Q: The target is the DUF6922 domain-containing protein from Chloroflexota, and the binder is a nanobody. Both chains are numbered sequentially from the first residue shown, not by an antibody scheme.
Target sequence: MDTHLPESAYKYFWDINPAELDVAAHPRYVIERLLEYGDFPELRWLFARFSREEIVGALKRSRTLTLRSANFWSQIFDVSHRQVKCLSKRFQQTQNRIWQR
Starting nanobody: QVQLVESGGGLVQAGGSLRLSCGASGTTLLFLYMGWYRQASGKQRELVASIMIGIGENYADSVKGRFTISRDNAKNTVYLQMNSLKPEDTAVYYCKAALRRRGGGYDYWGQGTQVTVSS

A model of the two together, with the target as the first chain:
């Protein structure tokens, strides 16, 4: 079971040293980043490394995915928008108030 | 423009088989996701089967062992082999495909093909 990111993914992890990231210790962070930015090679690795349940769980709880990404993946995984935090009306209304200042 | 066209629907007796096809035009890009959905009269659209790069095949419990999804990447086509058909499988079957794009992707739907299973 991989504990390190594939090298092709390093470019998406600009805020850390990706070669030193322990994937098992930070699953949600890795999943969210690759759902947002990953291309086919990184997505193939992601889907092989994590279960559907882990990936869907990160999707549902994410506070950092863009609306476009959250909408795309919720449709792909057949997850109700009501179950996805980024897509809820209440969450979007709260975020709009914060950012409009 | 990407267009999806389903074919292969029709009337069949219970226990019979049908093979649905969904061809894509308007792109040479490989789809990340291709899937079959169905909508029976008066009901919500539901996933039947899907196939995704990196994961493989996924099936609704109601069709496992009876339906098989497959794809031909050279033809940008997805198939649904439906065996041991039941009256409960009667529905309009829709093809869905998704391209991966920066920050998400784009979904496309076909117009649907009717499958009717007589008892």
């Amino acid at each position: 079971m991989d504990t390190h990111l594939p090298e092709s993914a390093y470019k998406y992890f600009w805020d850390i040293n990706p070669a030193e990231l322990d994937v098992a210790a930070h699953p949600r962070y890795v999943i969210e980043r690759l759902l947002e930015y990953g291309d086919f090679p990184e997505l193939r690795w992601l889907f092989a490394r994590f279960s559907r349940e882990e990936i869907v769980g990160a999707l549902k709880r994410s506070r950092t995915l863009t609306l476009r990404s959250a909408n795309f993946w919720s449709q792909i995984f057949d997850v109700s928008h009501r179950q996805v935090k980024c897509l809820s009306k209440r969450f979007q209304q709260t975020q709009n108030r914060i950012w409009q200042r | 423009q990407v267009q999806l066209v389903e074919s292969g629907g029709g009337l069949v007796q219970a226990g019979g088989s049908l093979r649905l096809s969904c061809g894509a035009s308007g792109t040479t890009l490989l789809f990340l996701y291709m899937g079959w959905y169905r909508q029976a009269s008066g009901k919500q659209r539901e996933l039947v089967a899907s196939i995704m790069i990196g994961i493989g095949e996924n099936y609704a419990d109601s069709v496992k062992g009876r339906f098989t999804i497959s794809r031909d990447n050279a033809k940008n086509t997805v198939y649904l082999q439906m065996n041991s058909l039941k009256p409960e499988d009667t529905a309009v079957y829709y093809c869905k495909a998704a391209l991966r794009r920066r920050g998400g992707g784009y979904d496309y739907w076909g117009q649907g093909t009717q499958v009717t299973v007589s008892s």
The structures and the binding outcomes discussed here are all computed from models of the two chains together; none is measured. The starting nanobody is the current lead. The first mutation is Tyr106→Lys, in CDR3. It trades an aromatic ring for a flexible, positively charged chain. What happens?

A: It ranks level with the current lead, which stays as it was. In the lead, the binder's Tyr106 hydrogen-bonds to the target's Arg68 and rests against it. Lys106 loses both contacts and makes only a faint one with the target's Phe72. Since losing them costs nothing in the prediction, the tyrosine's contacts with Arg68 probably contribute little.

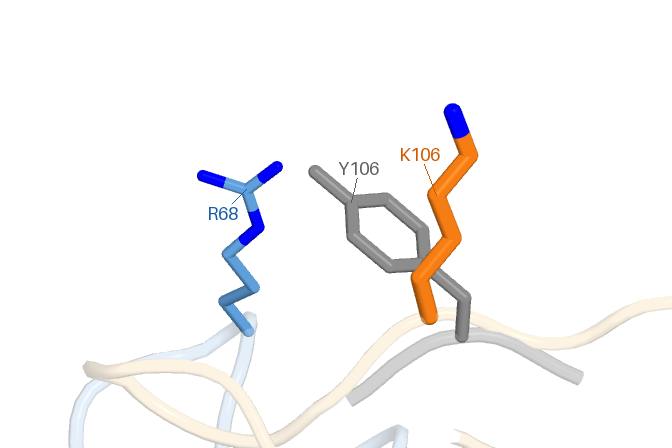
Close-up of Tyr106→Lys, with the old side chain in gray, the new one in orange and the target's Arg68 in blue. Dashes in these pictures mark polar contacts in a single prediction; the text goes by what most predictions agree on, which may be fewer bonds.

Q: The next round stays in CDR3 with Gly105→Ala, which adds a single methyl group to a run of three glycines. How does that compare?

A: It is predicted to bind more weakly, so the lead is unchanged. Gly105 only grazes the target's Arg68 and Phe72, and the model can't place Ala105 with any certainty. Contacts that slight don't explain the drop.

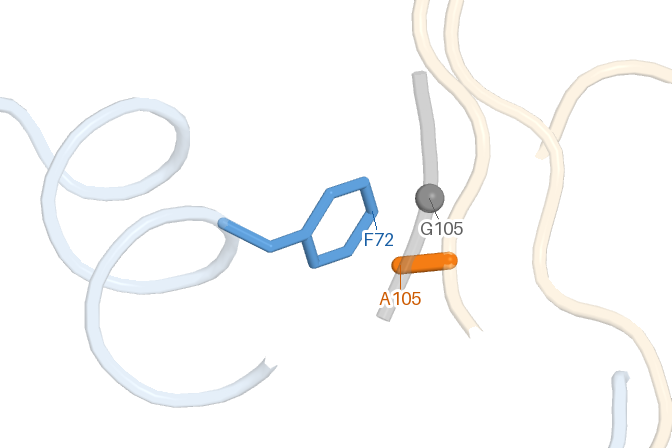
Close-up of Gly105→Ala beside the target's Phe72.

Q: Now Asp107→Glu, near the end of CDR3. The negative charge stays, but the side chain is one carbon longer. Does the length matter?

A: This one ranks higher than the starting design and becomes the current lead. Asp107 makes only light contact with the target's Phe72 and Gln75, whereas Glu107 lies firmly against Gln75. The likely reason is reach: the longer side chain can cover a neighbor that the shorter one only brushes.

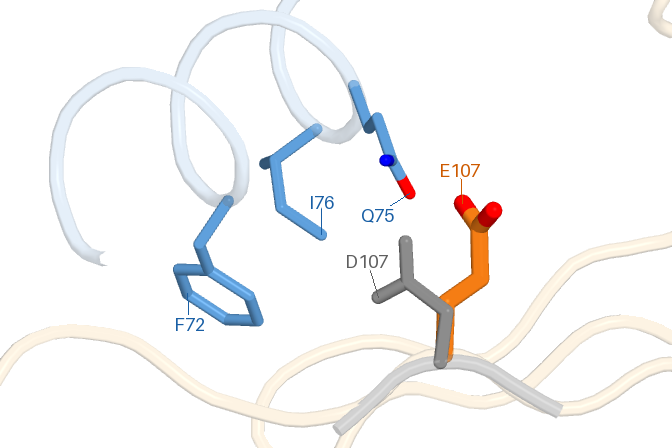
Close-up of Asp107→Glu with the target's Phe72, Gln75 and Ile76.

Q: With Glu107 in place, the next round rewrites the whole glycine run at once: Gly103→Glu + Gly104→Gln + Gly105→Pro. What do three new side chains do?

A: Together they leave the predicted binding about where it was, and the lead carries on without them. There are real gains: Glu103 reaches the target's Tyr37, Gln104 hydrogen-bonds to Arg68, and Pro105 sits against Arg68 and Phe72. There are losses too. The backbone of residue 103 gives up its hydrogen bond to the target's Ser69, and the binder's Arg100 no longer hydrogen-bonds to the backbone of Leu35 and Gly38, though it picks up Ser69. Gains and losses may roughly cancel, but the round can't show what each mutation does alone.

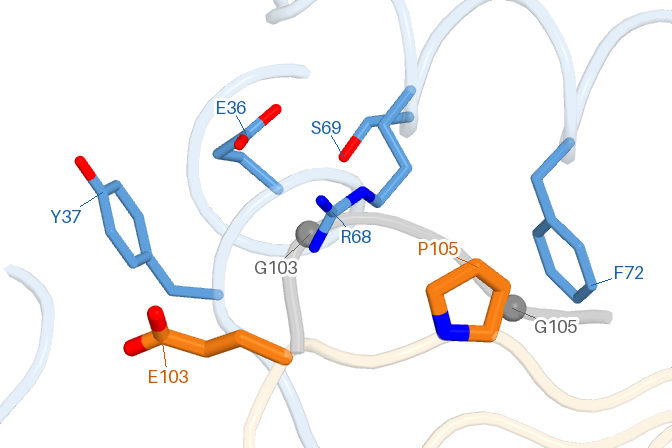
Close-up of Gly103→Glu and Gly105→Pro with the target's Glu36, Tyr37, Arg68, Ser69 and Phe72.

Q: Arg100, also in CDR3, is next: Arg100→Lys. The positive charge is kept on a slimmer group. Is that enough?

A: Not in this setting: the mutant ranks lower, and Arg100 stays. In the lead, Arg100's side chain hydrogen-bonds to the target's backbone at Leu35, Glu36 and Gly38 and lies against Phe40 and Leu43. Lys100 keeps only the bond at Gly38, while touching Leu43, Phe72 and Trp73. The lost hydrogen bonds are a plausible reason, since lysine has fewer groups to offer than arginine.

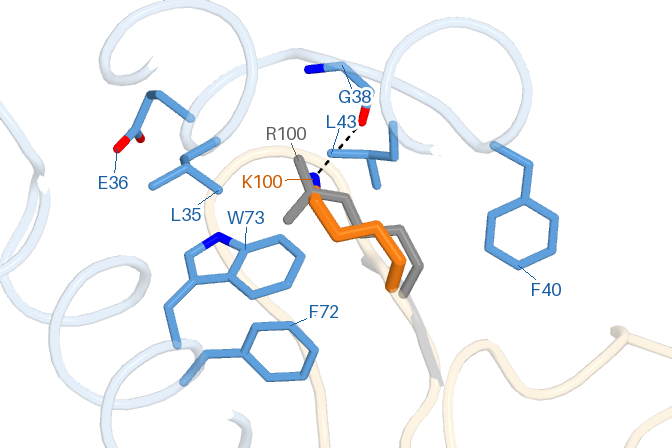
Close-up of Arg100→Lys with the target's Leu35, Glu36, Gly38, Phe40, Leu43, Phe72 and Trp73.

Q: What about Arg100→Trp, which swaps the charge for a large aromatic surface?

A: That is also predicted to bind more weakly than the current lead. Trp100 lies against the target's Leu43, Phe72 and Trp73, but it makes none of the three backbone hydrogen bonds that Arg100 makes. The binder's Arg102 gains contact with Tyr37. Greasy contact apparently doesn't make up for the lost polar ones, which fits the lysine result as well.

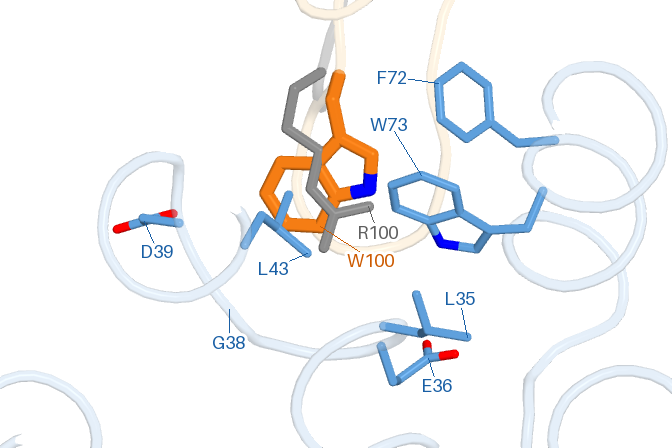
Close-up of Arg100→Trp with the target's Leu35, Glu36, Gly38, Asp39, Leu43, Phe72 and Trp73.

Q: Moving to CDR2, the mutation is Met52→Ile, one hydrophobic residue for another. Does so mild a swap register?

A: It ranks far higher, and the design with Ile52 and Glu107 is the new current lead. Yet the residue's own contacts look the same: methionine and isoleucine both sit against the target's Phe47, Ile76 and Phe77. Elsewhere, the binder's Leu47 now touches Asp78 and Lys96 hydrogen-bonds to Gln75, while Ile53 loses contact with Arg44. These shifts don't clearly account for so large a gain. A more compact side chain may simply suit this greasy patch better.

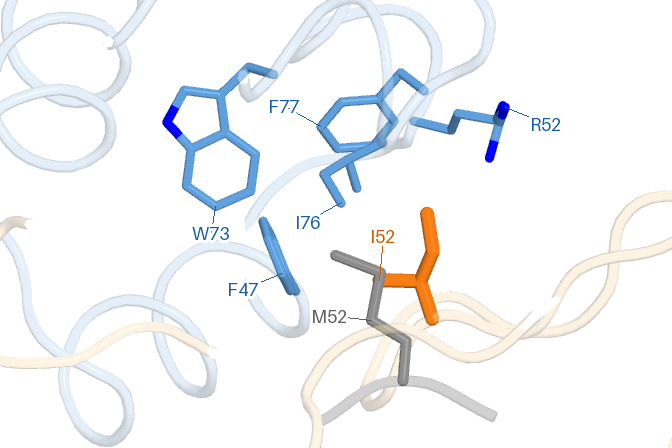
Close-up of Met52→Ile with the target's Phe47, Arg52, Trp73, Ile76 and Phe77.

Q: The next round joins two loops: Gly54→Arg in CDR2, with Arg100→Lys + Gly104→Glu in CDR3. Lysine at 100 returns, now in different company. How does the trio do?

A: The trio ranks higher, and all three mutations are carried forward. Glu104 forms a salt bridge with the target's Arg68, where Gly104 had no lasting contact. Arg54 lies along Arg44, Phe47 and Ala48, although its charge sits near the like charge of Arg44. This time Lys100 keeps the hydrogen bonds to the backbone of Leu35, Glu36 and Gly38, and it adds Phe72 to its contacts with Leu43 and Trp73. Ile53 gains Arg44 and Phe47, while Lys96 loses its bond to Gln75. The new salt bridge may help, but the three mutations can't be separated here, so this doesn't show that Lys100 is an improvement by itself.

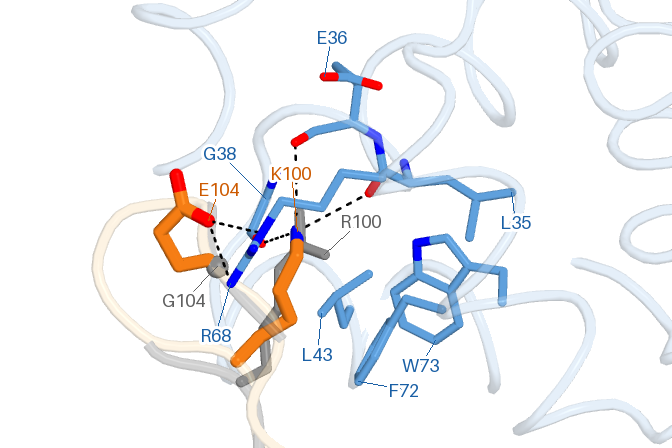
Close-up of Arg100→Lys and Gly104→Glu with the target's Leu35, Glu36, Gly38, Leu43, Arg68, Phe72 and Trp73.

Q: Another trio now, spread over all three loops: Leu32→Glu in CDR1, Ile53→Arg in CDR2 and Arg102→Tyr in CDR3. What does the model make of it?

A: It ranks far lower, and the lead stands. Leu32 had rested against the target's Trp73 and Ile76, Ile53 against Phe40, Arg44 and Phe47, and the backbone of Arg102 had hydrogen-bonded to Asp39. None of the three replacements is placed reliably. Putting charges where Leu32 and Ile53 met mostly hydrophobic surface is a likely cause, but the share of each mutation is unknown.

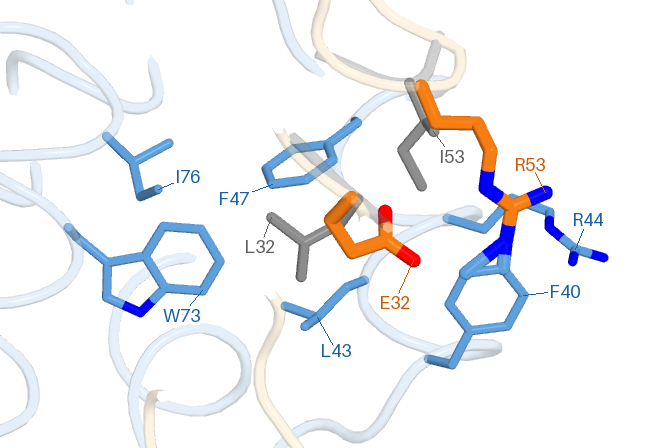
Close-up of Leu32→Glu and Ile53→Arg with the target's Phe40, Leu43, Arg44, Phe47, Trp73 and Ile76.

Q: Back to a single mutation in CDR3: Arg101→His, a smaller side chain with less positive charge. Does the interface notice?

A: Hardly; the predicted binding is about the same, and Arg101 is kept. Both side chains make only marginal contact with the target's Asp39. With so little contact before or after, a flat result is unsurprising.

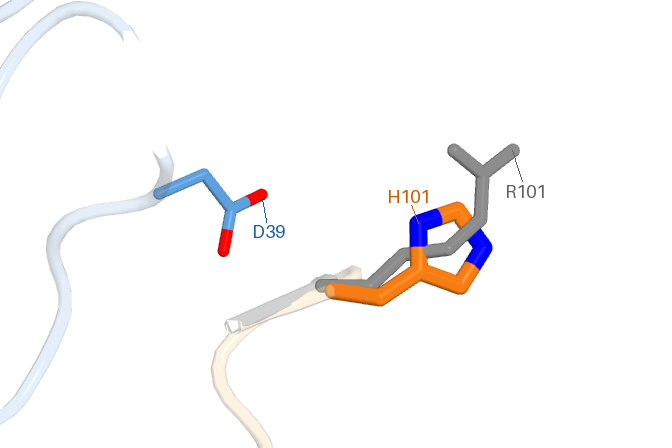
Close-up of Arg101→His near the target's Asp39.

Q: Arg54 in CDR2 is near the target's Arg44. What if its charge is reversed, with Arg54→Glu?

A: The result is a tie with the current lead, so Arg54 remains. Glu54 still covers the target's Arg44, Phe47 and Ala48, and it replaces a like-charge pairing with a salt bridge to Arg44. However, Ile53 loses contact with Arg44 and Phe47, and Lys100 loses Phe72. Those losses may offset the better charge match.

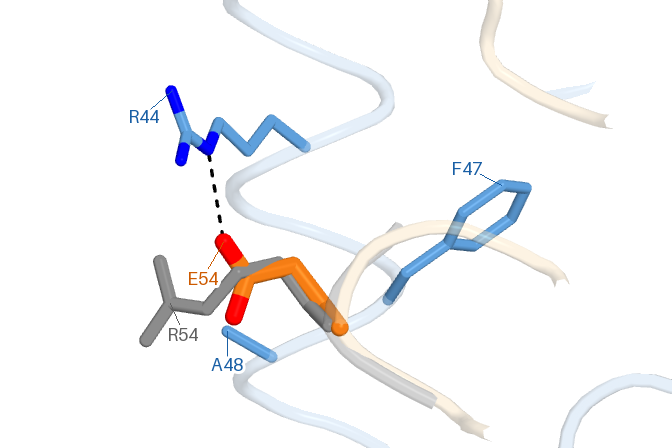
Close-up of Arg54→Glu with the target's Arg44, Phe47 and Ala48.

Q: And Arg54→Lys, which keeps the positive charge but changes the group carrying it?

A: Again there is no real change in rank. Lys54 lies against the same three target residues, Arg44, Phe47 and Ala48. Arginine, glutamate and lysine all hold those contacts and rank alike, so the sign of the charge seems to matter little here.

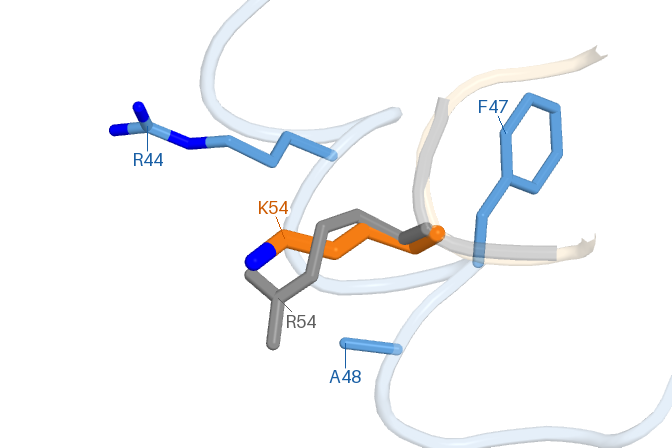
Close-up of Arg54→Lys with the target's Arg44, Phe47 and Ala48.

Q: Position 52 comes up again, this time as Ile52→Asp. That puts a short, charged side chain in CDR2. What is the prediction?

A: It is predicted to bind far more weakly. Ile52 sits against the target's Phe47, Ile76 and Phe77, while Asp52 has no dependable position in the model. A negative charge is poorly suited to a hydrophobic patch, which probably explains much of the fall.

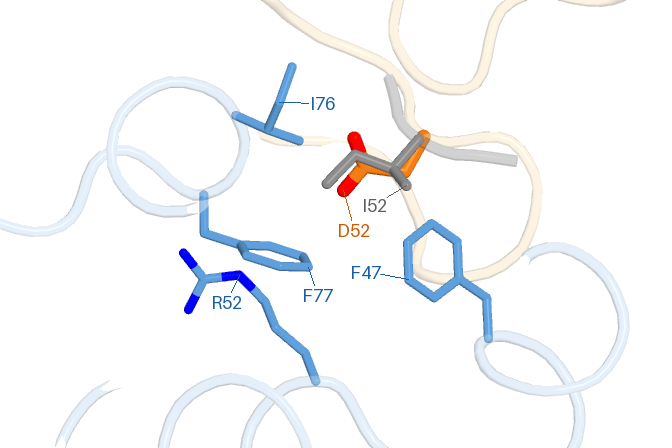
Close-up of Ile52→Asp with the target's Phe47, Arg52, Ile76 and Phe77.

Q: A gentler change in the same loop is Ile55→Leu, with the same size and greasiness but a different branching. Does shape count here?

A: Not noticeably: it ranks alongside the current lead, which keeps Ile55. The binder's Ile55 touches the target's Phe47, Arg52 and Phe77. Leu55 keeps all three and adds the target's own Ile55. Similar hydrophobic bulk likely does a similar job at this position.

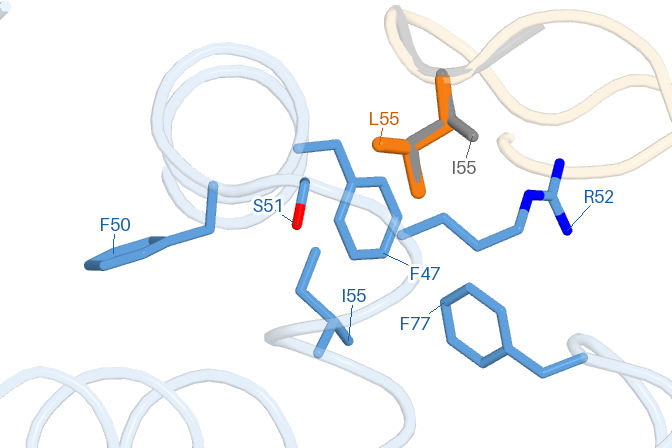
Close-up of Ile55→Leu with the target's Phe47, Phe50, Ser51, Arg52, Ile55 and Phe77.

Q: Tyr106 in CDR3 is revisited with Tyr106→Leu, which removes both the ring and the hydroxyl. Any effect?

A: None worth speaking of; the ranking holds steady and so does the lead. In this lead Tyr106 makes only glancing contact with the target's Phe72, and Leu106 does the same. There is little contact here to win or lose.

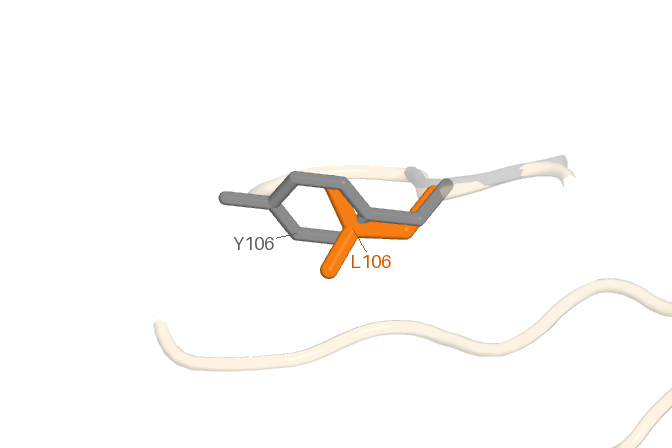
Close-up of Tyr106→Leu, where no target residue is close enough to be drawn.

Q: Next is Gly56→Val, at the end of CDR2. It puts a branched side chain where there was none. What follows?

A: The mutant ranks far lower, so Gly56 stays. Neither residue has a lasting contact with the target, so the harm seems indirect. The neighbors do shift: Arg54 loses the target's Phe47 and Ala48, and the binder's Ile55 loses Arg52. The added bulk may disturb the loop, though the lost contacts alone don't fully explain so large a fall.

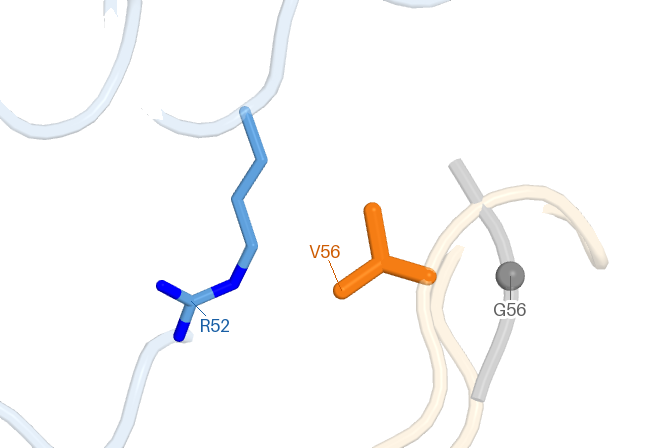
Close-up of Gly56→Val near the target's Arg52.

Q: One more at position 106: Tyr106→His, a smaller, more polar ring. How does it rank?

A: It is predicted to bind about as well as the current lead, without displacing it. His106 makes the same slight contact with the target's Phe72 as Tyr106. Lys100 loses its hydrogen bond to the backbone of Glu36, but the ranking doesn't register it. Lysine, leucine and histidine have now all left the outcome level at this position.

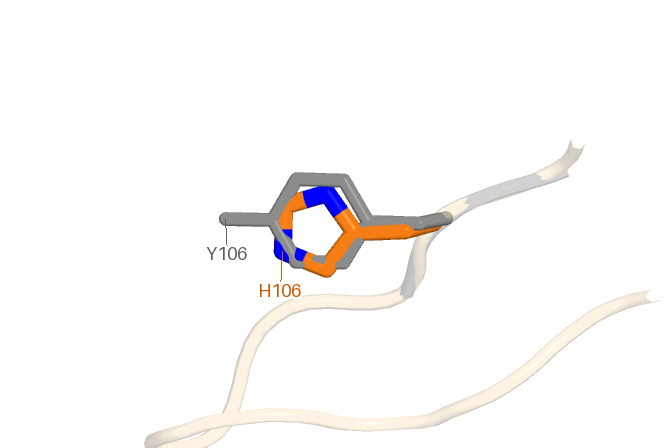
Close-up of Tyr106→His, where no target residue is close enough to be drawn.

Q: Where does that leave the design?

A: The overall best is the lead set by the second loop-joining change, Gly54→Arg + Arg100→Lys + Gly104→Glu, on top of Asp107→Glu and Met52→Ile. It ranks far higher than the starting nanobody, and its modeled interface is confident.
Final nanobody: QVQLVESGGGLVQAGGSLRLSCGASGTTLLFLYMGWYRQASGKQRELVASIIIRIGENYADSVKGRFTISRDNAKNTVYLQMNSLKPEDTAVYYCKAALKRRGEGYEYWGQGTQVTVSS

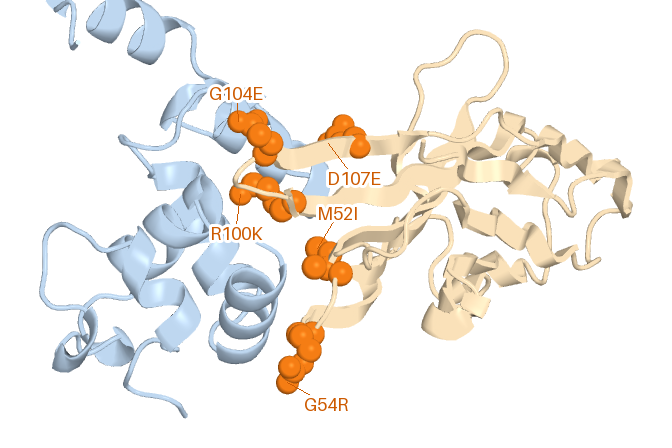
The whole final complex, with the target in pale blue, the binder in pale orange and the side chains that differ from the start as orange spheres.

Q: So what does this target want from a binder?

A: The predictions favor a hydrophobic core from CDR1 and CDR2, set against the target's Phe40, Phe47, Trp73, Ile76 and Phe77. Position 52 is the clearest case: isoleucine is favored over methionine, and aspartate is strongly disfavored. Position 55 accepts isoleucine or leucine. Leu32 and Ile53 also look worth keeping hydrophobic, though their charged replacements were tried only together, alongside a change at Arg102.

CDR3 supplies the polar contacts. Position 100 calls for a long, positively charged side chain that can hydrogen-bond to the backbone of the target's Leu35, Glu36 and Gly38. Tryptophan ranks lower there. Lysine alone ranks lower than arginine in an earlier lead, yet it belongs to the best design, where it makes all three bonds. Glu104 offers a salt bridge to the target's Arg68, but its benefit isn't isolated from its partners. At position 107, glutamate is favored over aspartate.

Other positions are forgiving. Position 54 takes arginine, lysine or glutamate, position 106 takes varied side chains, and Arg101 can become histidine, all with little predicted effect.

The main things to avoid are a charge at position 52 and bulk at Gly56, which matters despite having no lasting contact with the target. Gly105 also deserves care: alanine alone ranks lower, although proline is tolerated when positions 103 and 104 change with it.